Designing a minibinder for the sulfurtransferase FdhD

The target is the sulfurtransferase FdhD from the Terrabacteria group.

Target sequence: MPPSDAAARHSTTTSACGICGTESIEAVAKTARLPLGAAEPLVDAAVVAQLPDTLRDSQQVFDATGGVHAAGLFAPDGTAVCVREDVGRHNAVDKVIGWALRDGRLPLAQHVLQVSGRASFELVQKARLAGIPMLAAVGAPSTLAAQLAHDTGLTLVGFSRNGSFAIHAHPERVAGI

Starting binder sequence: MREEEFEFEIPDESEEEALILMLMVARSFEDDDDDDKVTFDSVLERNPNGNLIIKITITIEEEDDE

Folding the sequences together gives this model.
């Protein structure tokens, strides 16, 4: 038997690639343990509707042809806390959540994560693991993303642009609907 | 060269979740400074109450920083 009782493991990573791939809804639901806060109003619909524009205004926008995504962590009043850009939509989210983790902000229960692209299963997984109660996307959610958000208690907003949006899971966190 | 240390205590025992969190932390350094060499060393420990503790040491070395 190994001599130590500690399950200590060491790894060294230099600028590692982000997490890619999909985990099963059942596995994530069983392991999503950080609190999201109560299933009650967190953010006004008017604020939700503005977040895509606020995200764009907070970007250091390079007029990138089709390849630059953004992710932003927002307070419930719409104040931008952290905005990051990346060619990959998942990497932009990793940068934002990772920044928040470095700042000691876990769980991120009083925040909304707004992304400029689609809401994938992986983005919902990451938001849920960080304890973020709401993920809002300019683009469409996948069926698996909506199912995961439903099963784990995460509010999922999609098709958010031009002052309108759809709520695909847990609408109770959006006020004024 | 500087070091930053982070410690997360997770109420559940899933090492996969710890890995996901650690990799998001690593990704967050990609925009800070392209010249910096950033390395991660992590230790997973279990405290007496059964929670998993993730200790991350981040070493940041600027090129020609001495």
């Amino acid at each position: 038997m190994p001599p130590s009782d500690a399950a200590a493991r060491h790894s060294t990573t230099t600028s590692a690639c982000g997490i890619c791939g999909t985990e099963s809804i059942e596995a994530v639901a069983k392991t999503a343990r950080l609190p999201l806060g109560a299933a009650e109003p967190l953010v006004d619909a008017a604020v939700v509707a503005q977040l895509p524009d606020t995200l764009r205004d907070s970007q250091q926008v390079f007029d990138a042809t089709g390849g630059v995504h953004a992710a932003g962590l927002f307070a419930p009043d719409g104040t931008a806390v952290c905005v990051r850009e990346d060619v990959g939509r998942h990497n932009a989210v990793d940068k934002v959540i990772g920044w928040a983790l470095r700042d000691g902000r876990l769980p991120l229960a009083q925040h909304v994560l707004q992304v400029s692209g689609r809401a994938s299963f992986e983005l919902v997984q990451k938001a849920r693991l960080a304890g973020i109660p709401m993920l809002a996307a300019v683009g469409a959610p996948s069926t698996l993303a909506a199912q995961l958000a439903h099963d784990t208690g995460l509010t999922l907003v999609g098709f958010s642009r031009n002052g309108s949006f759809a709520i695909h899971a847990h609408p109770e966190r959006v006020a004024g609907i | 060269m500087r070091e930053e240390e982070f410690e997360f205590e997770i109420p559940d025992e899933s090492e996969e979740e710890a890995l996901i969190l650690m990799l998001m932390v690593a990704r967050s350094f990609e925009d800070d400074d392209d010249d910096d060499k950033v390395t991660f060393d992590s230790v997973l420990e279990r405290n007496p109450n059964g929670n998993l503790i993730i200790k991350i040491t981040i070493t940041i070395e600027e090129e020609d920083d001495e």

Every structure and binding outcome here is computed, and none is measured.

With F8E, E17D and R27S together, is the binder predicted to become less sticky toward the target?

Result: Yes, less sticky, and the mutant has no reliable pose. In the parent sequence, strand residue Phe8 packs on target Leu101, while helix residues Glu17 and Arg27 form salt bridges with target Arg33 and Asp94. The mutations put a charge at a greasy contact and shorten both bridging side chains. Any of these could be responsible.

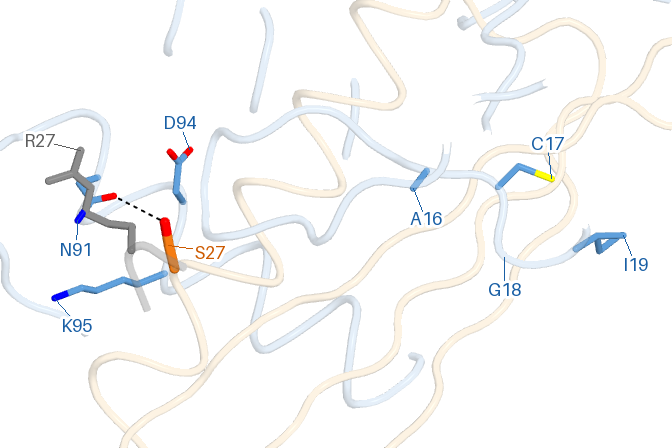
R27S near target Asn91, Asp94 and Lys95, with the old side chain gray, the new one orange and target residues blue. In every panel, a dashed line is a polar contact in that particular model; the discussion ignores those that don't recur across predictions.

Would F29V be a predicted gain or loss for binding?

Result: Neither one, so the parent sequence stays. Valine packs on target Arg102 from the helix just as phenylalanine does, suggesting that the ring is dispensable. Elsewhere, binder Glu4 and Asp31 gain salt bridges with target Arg102 and Arg84, while binder Phe8 loses its packing on target Leu101.

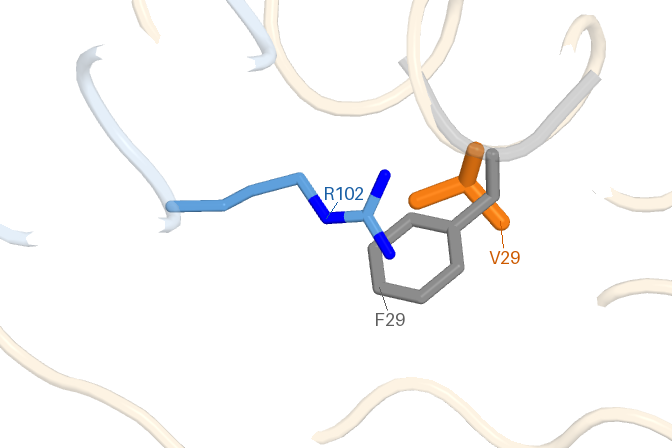
F29V beside target Arg102.

Does E15D represent an improvement in predicted binding?

Result: No, a regression, with no dependable pose. The binder's Glu15 only grazes target Arg9, so the contacts do not explain the loss. Aspartate keeps the charge but favors helices less, which may matter at this helical position.

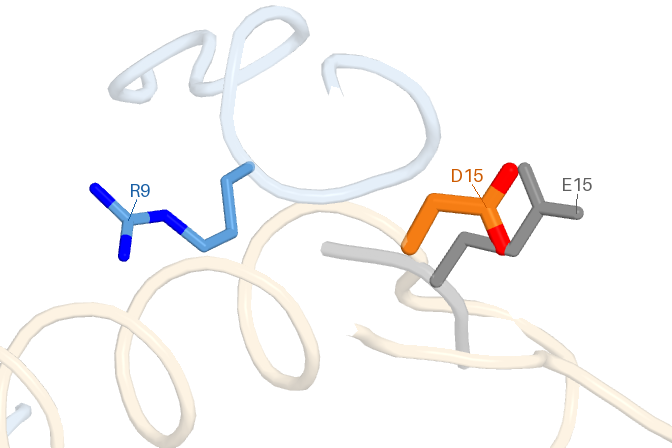
E15D beside target Arg9.

After F29M, does predicted binding go down?

Result: Yes, it goes down, and the binder cannot be placed with confidence. Both phenylalanine and valine pack on target Arg102 from this position. Methionine is also hydrophobic, so its greater flexibility is one possible, unproven, explanation.

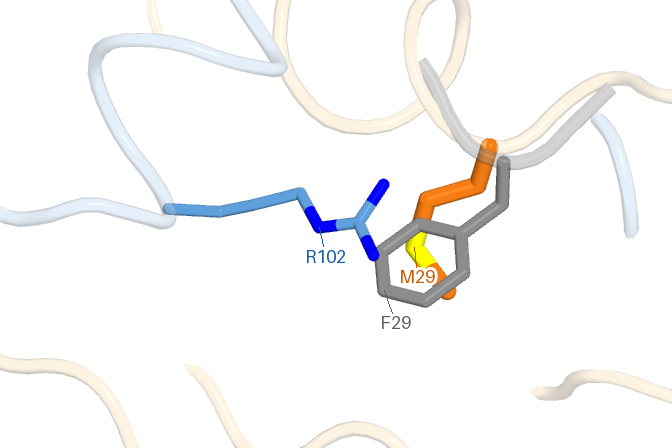
F29M laid onto the parent's pose, beside target Arg102.

With F6Y, E17D and F29V, is the binder expected to become less sticky?

Result: No, it becomes stickier, and this mutant is the new parent sequence. On the first strand, Tyr6 keeps phenylalanine's packing on target Arg102 and adds a hydrogen bond to it. The binder's Asp17 gives up the salt bridge with target Arg33 but still packs on Leu129, and its Val29 rests on target Arg102.

The pose shifts, and binder Glu4 and Asp31 gain salt bridges with target Arg102 and Arg84. F29V alone is neutral, which points toward the other mutations or the combination, without singling one out.

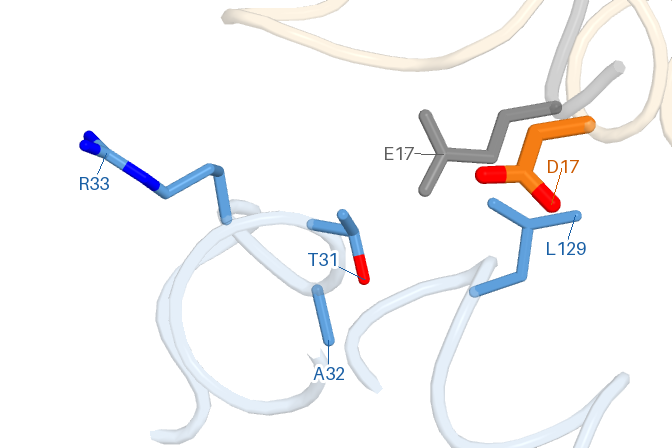
E17D near target Thr31, Ala32, Arg33 and Leu129.

Is F8T a gain or a loss for modelled binding?

Result: A large loss, leaving no trustworthy pose. The binder's Phe8 packs on target Leu101, and threonine is much smaller and partly polar. This parent sequence seems to depend on the ring, whether for that contact or for its own fold.

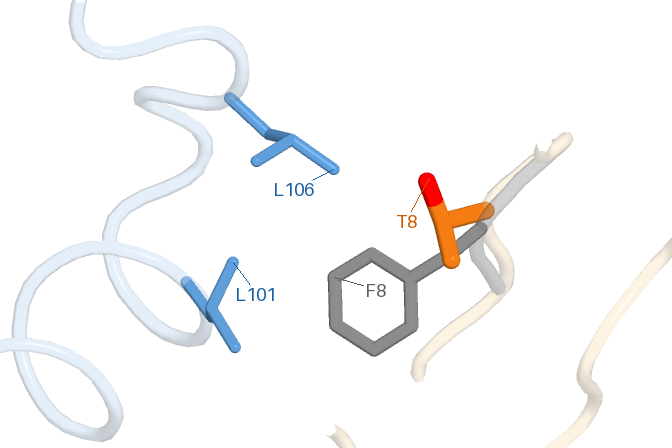
F8T laid onto the parent's pose, near target Leu101 and Leu106.

Does D17L improve predicted binding?

Result: No, it is a regression, and no convincing pose emerges. The binder's Asp17 packs on target Leu129, which might seem to invite a hydrophobic partner. The spot also lies near target Arg33, however, and may suit an acidic side chain better.

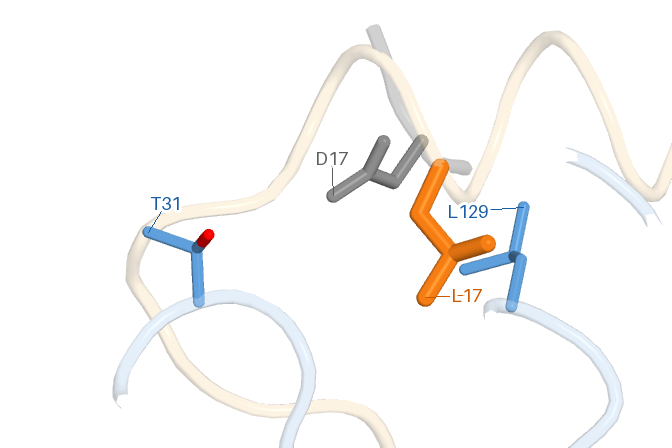
D17L laid onto the parent's pose, near target Thr31 and Leu129.

Does computed binding fall after D32L?

Result: Yes, it falls. The binder's helix residue Asp32 forms a salt bridge with target Arg102, whereas leucine hardly reaches it. The pose shifts, and binder Ser28 loses hydrogen bonds involving backbone atoms with target Trp99 and Arg102. The acid probably helps hold this polar network together.

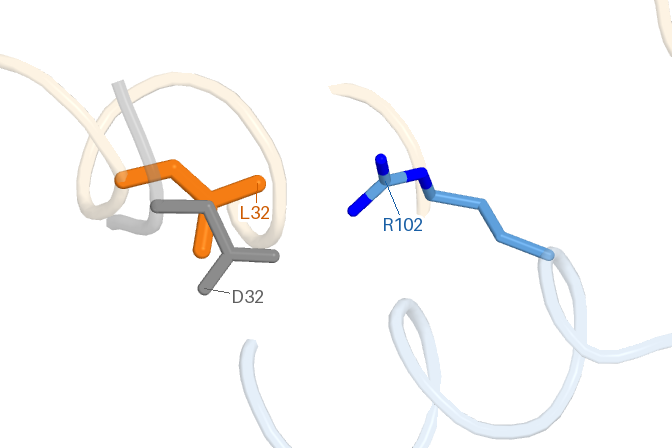
D32L beside target Arg102, with the old binder laid onto the new pose.

With D17I, is the binder predicted to lose stickiness?

Result: Yes, it is less sticky. Isoleucine keeps aspartate's contact with target Leu129 and adds packing on target Val28, Thr31 and Ala32 in a shifted pose. Broader contact does not make a better design here. As with leucine, losing the negative charge may be the cost.

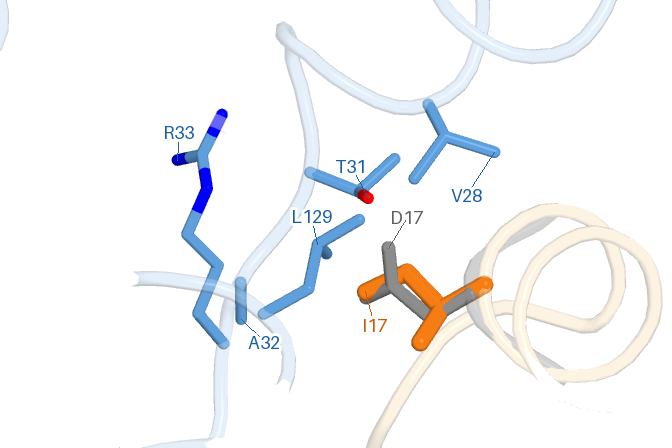
D17I near target Val28, Thr31, Ala32, Arg33 and Leu129, with the old binder laid onto the new pose.

Would E4Y, D17Y and R27Y be a predicted gain or loss?

Result: A large loss, with no reliable pose. In the parent sequence, Glu4 pairs with target Arg102, Asp17 packs on target Leu129, and Arg27 lies against target Asn91 and Asp94. Three charges give way to bulky rings, which plausibly costs both charge pairing and fit, though the blame cannot be divided.

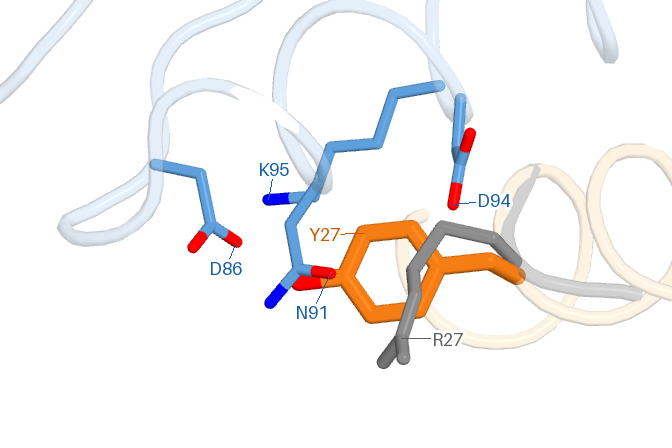
R27Y laid onto the parent's pose, near target Asp86, Asn91, Asp94 and Lys95.

Is E30Q an improvement in modelled binding?

Result: Yes, an improvement, and it joins the parent sequence. The pose shifts, but neither glutamate nor glutamine at this helix position touches the target steadily, so contacts do not explain the gain. Removing a charge may ease repulsion within a very acidic stretch of the binder, or with target Asp86, which Glu30 approaches in the starting design.

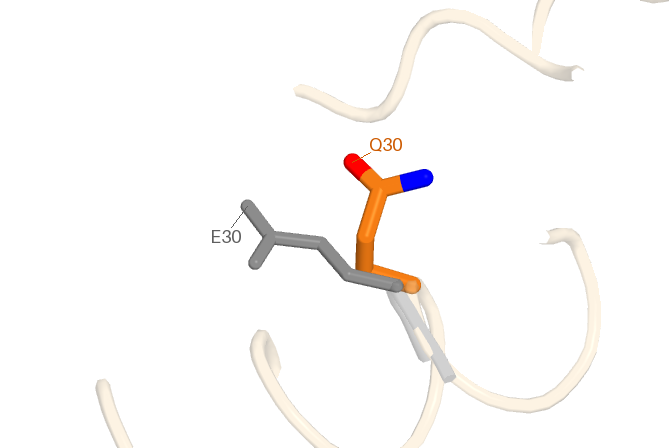
E30Q with the old binder laid onto the new pose and no target residue near enough to draw.

After F8T, D12I and M24F, does predicted binding go down?

Result: No, it goes up instead, and all three enter the parent sequence. The binder adopts a different pose. Its Thr8 only brushes target Leu101, where phenylalanine packed. Its Ile12 makes a backbone-to-backbone hydrogen bond with target Ala32, which aspartate scarcely touched. In the helix, Phe24 packs on target Asp94, Ile97 and Lys126, as methionine did.

F8T alone is very harmful in an earlier parent, so its effect apparently depends on the surrounding sequence and pose. This mutant does not show which mutation brings the gain.

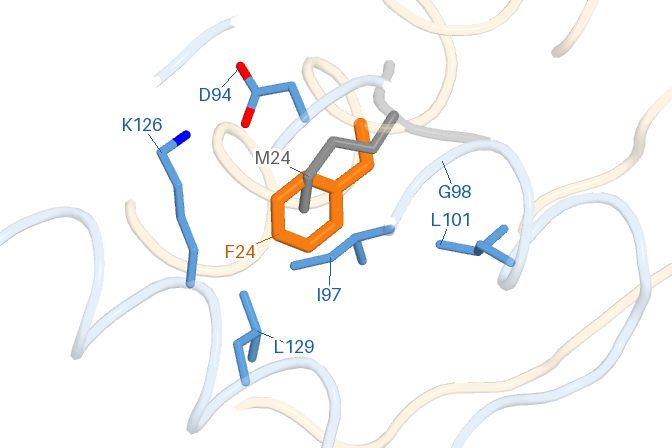
M24F near target Asp94, Ile97 and Lys126, with the old binder laid onto the new pose.

With S28D, does the modelled binder become less sticky?

Result: Yes, far less sticky, and it has no dependable pose. From the helix, binder Ser28 packs on target Gly98 and hydrogen-bonds with Arg102. Sitting against a glycine brings it close to the target's backbone, where a larger, charged aspartate probably cannot fit, despite the positive residues nearby.

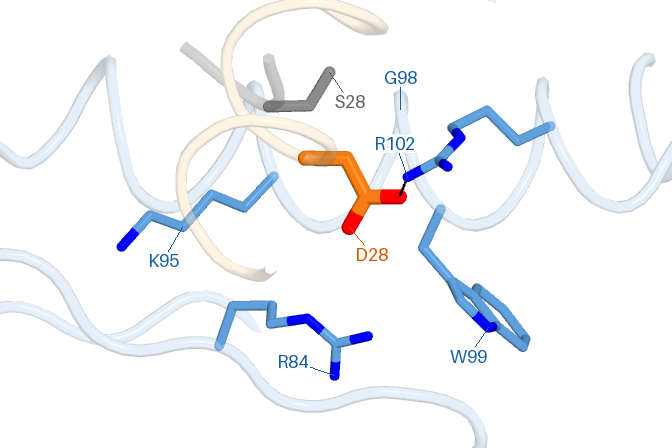
S28D near target Arg84, Lys95, Gly98, Trp99 and Arg102.

Is I10L expected to be a gain or a loss for binding?

Result: A large loss, with no convincing pose. The binder's Ile10 packs on target Leu34 and Leu101. Leucine is equally large and greasy, so shape is the likely issue. Isoleucine branches next to the backbone, which suits a strand and may fit these two leucines better.

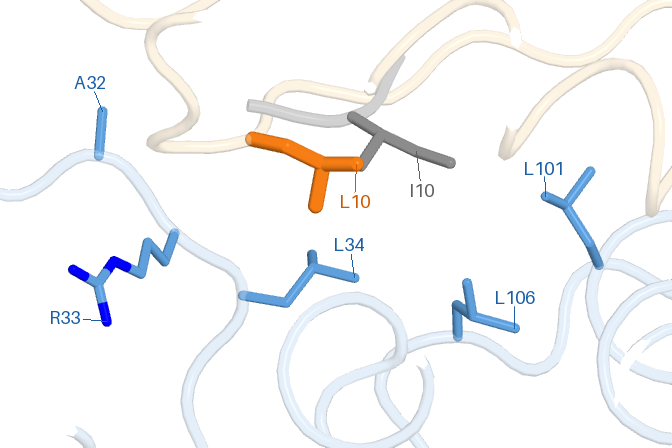
I10L laid onto the parent's pose, near target Leu34, Leu101 and Leu106.

Do Y6D, D17R and K37L improve computed binding?

Result: No, they cause a large regression, and the binder cannot be placed reliably. In the parent sequence, Tyr6 packs on target Arg102 and hydrogen-bonds to its backbone, Asp17 packs on target Leu129, and the loop residue Lys37 has no lasting contact. Losing the ring and putting a positive charge near target Arg33 and Arg128 are both plausible causes, but neither is isolated.

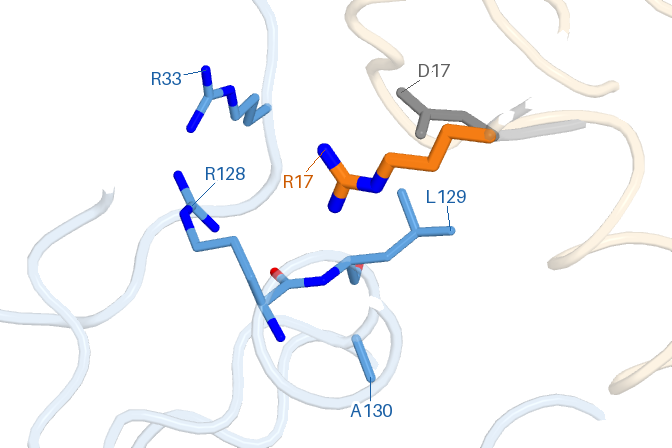
D17R laid onto the parent's pose, near target Arg33, Arg128 and Leu129.

After F24M, does predicted binding drop?

Result: No, it rises, and the mutation is kept. Methionine packs on the same target residues as phenylalanine: Asp94, Ile97 and Lys126. The pose shifts, and binder Ile20 gains packing on target Lys126, Ser28 a hydrogen bond to the backbone of target Trp99, and Asp32 a salt bridge with target Arg84. The binder's Ile12 loses its bond to target Ala32.

The flexible side chain may let the helix settle more closely. This reversal also suggests that the earlier gain from F8T, D12I and M24F did not come from the phenylalanine.

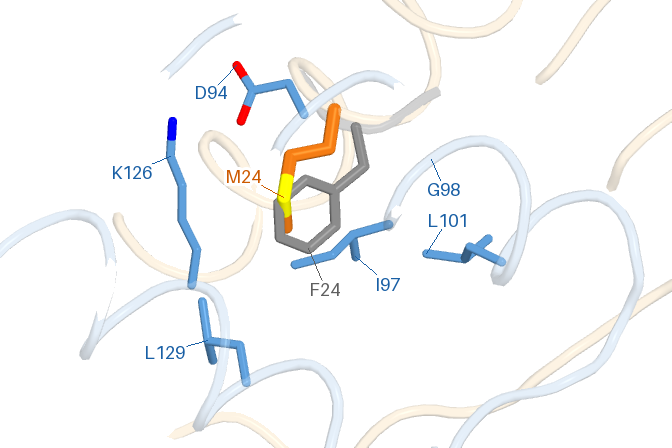
F24M near target Asp94, Ile97, Leu101 and Lys126.

This mutant is the best design overall. It carries F6Y, F8T, D12I, E17D, F29V and E30Q, and is predicted to bind far better than the starting design, with a confidently modelled interface.

Final binder sequence: MREEEYETEIPIESEEDALILMLMVARSVQDDDDDDKVTFDSVLERNPNGNLIIKITITIEEEDDE

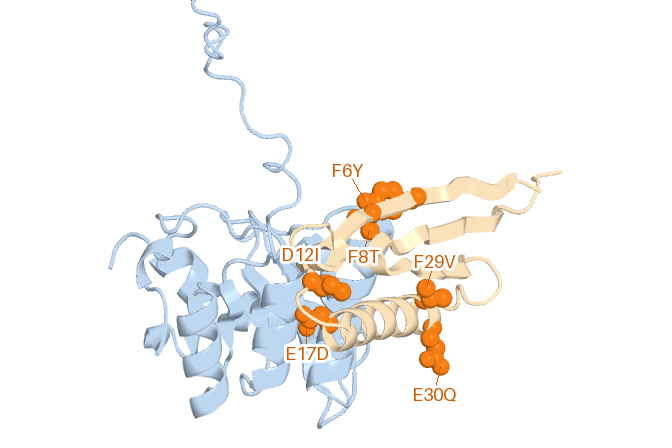
The whole final complex, with the target pale blue, the binder pale orange and side chains that differ from the start as orange spheres.

What does this target want from a binder?

The predictions favor a helix and neighboring strands that cover target Leu34, Ile97, Leu101 and Leu129 with hydrophobic side chains such as Ile10, Leu21, Met24 and Val25. Shape matters: on the binder, isoleucine is preferred to leucine at position 10, and methionine to phenylalanine at 24. Valine or phenylalanine suits position 29, and tyrosine at 6 is part of an improved combination.

They also favor a polar network around target Arg102. The binder's small Ser28 sits against target Gly98 and supplies hydrogen bonds, while its Asp31, Asp32 and Asp34 pair with the positive patch formed by target Arg84, Lys95 and Arg102. Binder Arg27 pairs with target Asp94, although it is never mutated alone. An acid is favored at binder position 17, and neutral glutamine over glutamate at 30.

The predictions argue against aspartate at binder positions 15 and 28, methionine at 29, and hydrophobic replacements for Asp17 or Asp32. Shrinking the binder's Phe8 is risky too, since threonine is tolerated there only alongside other changes.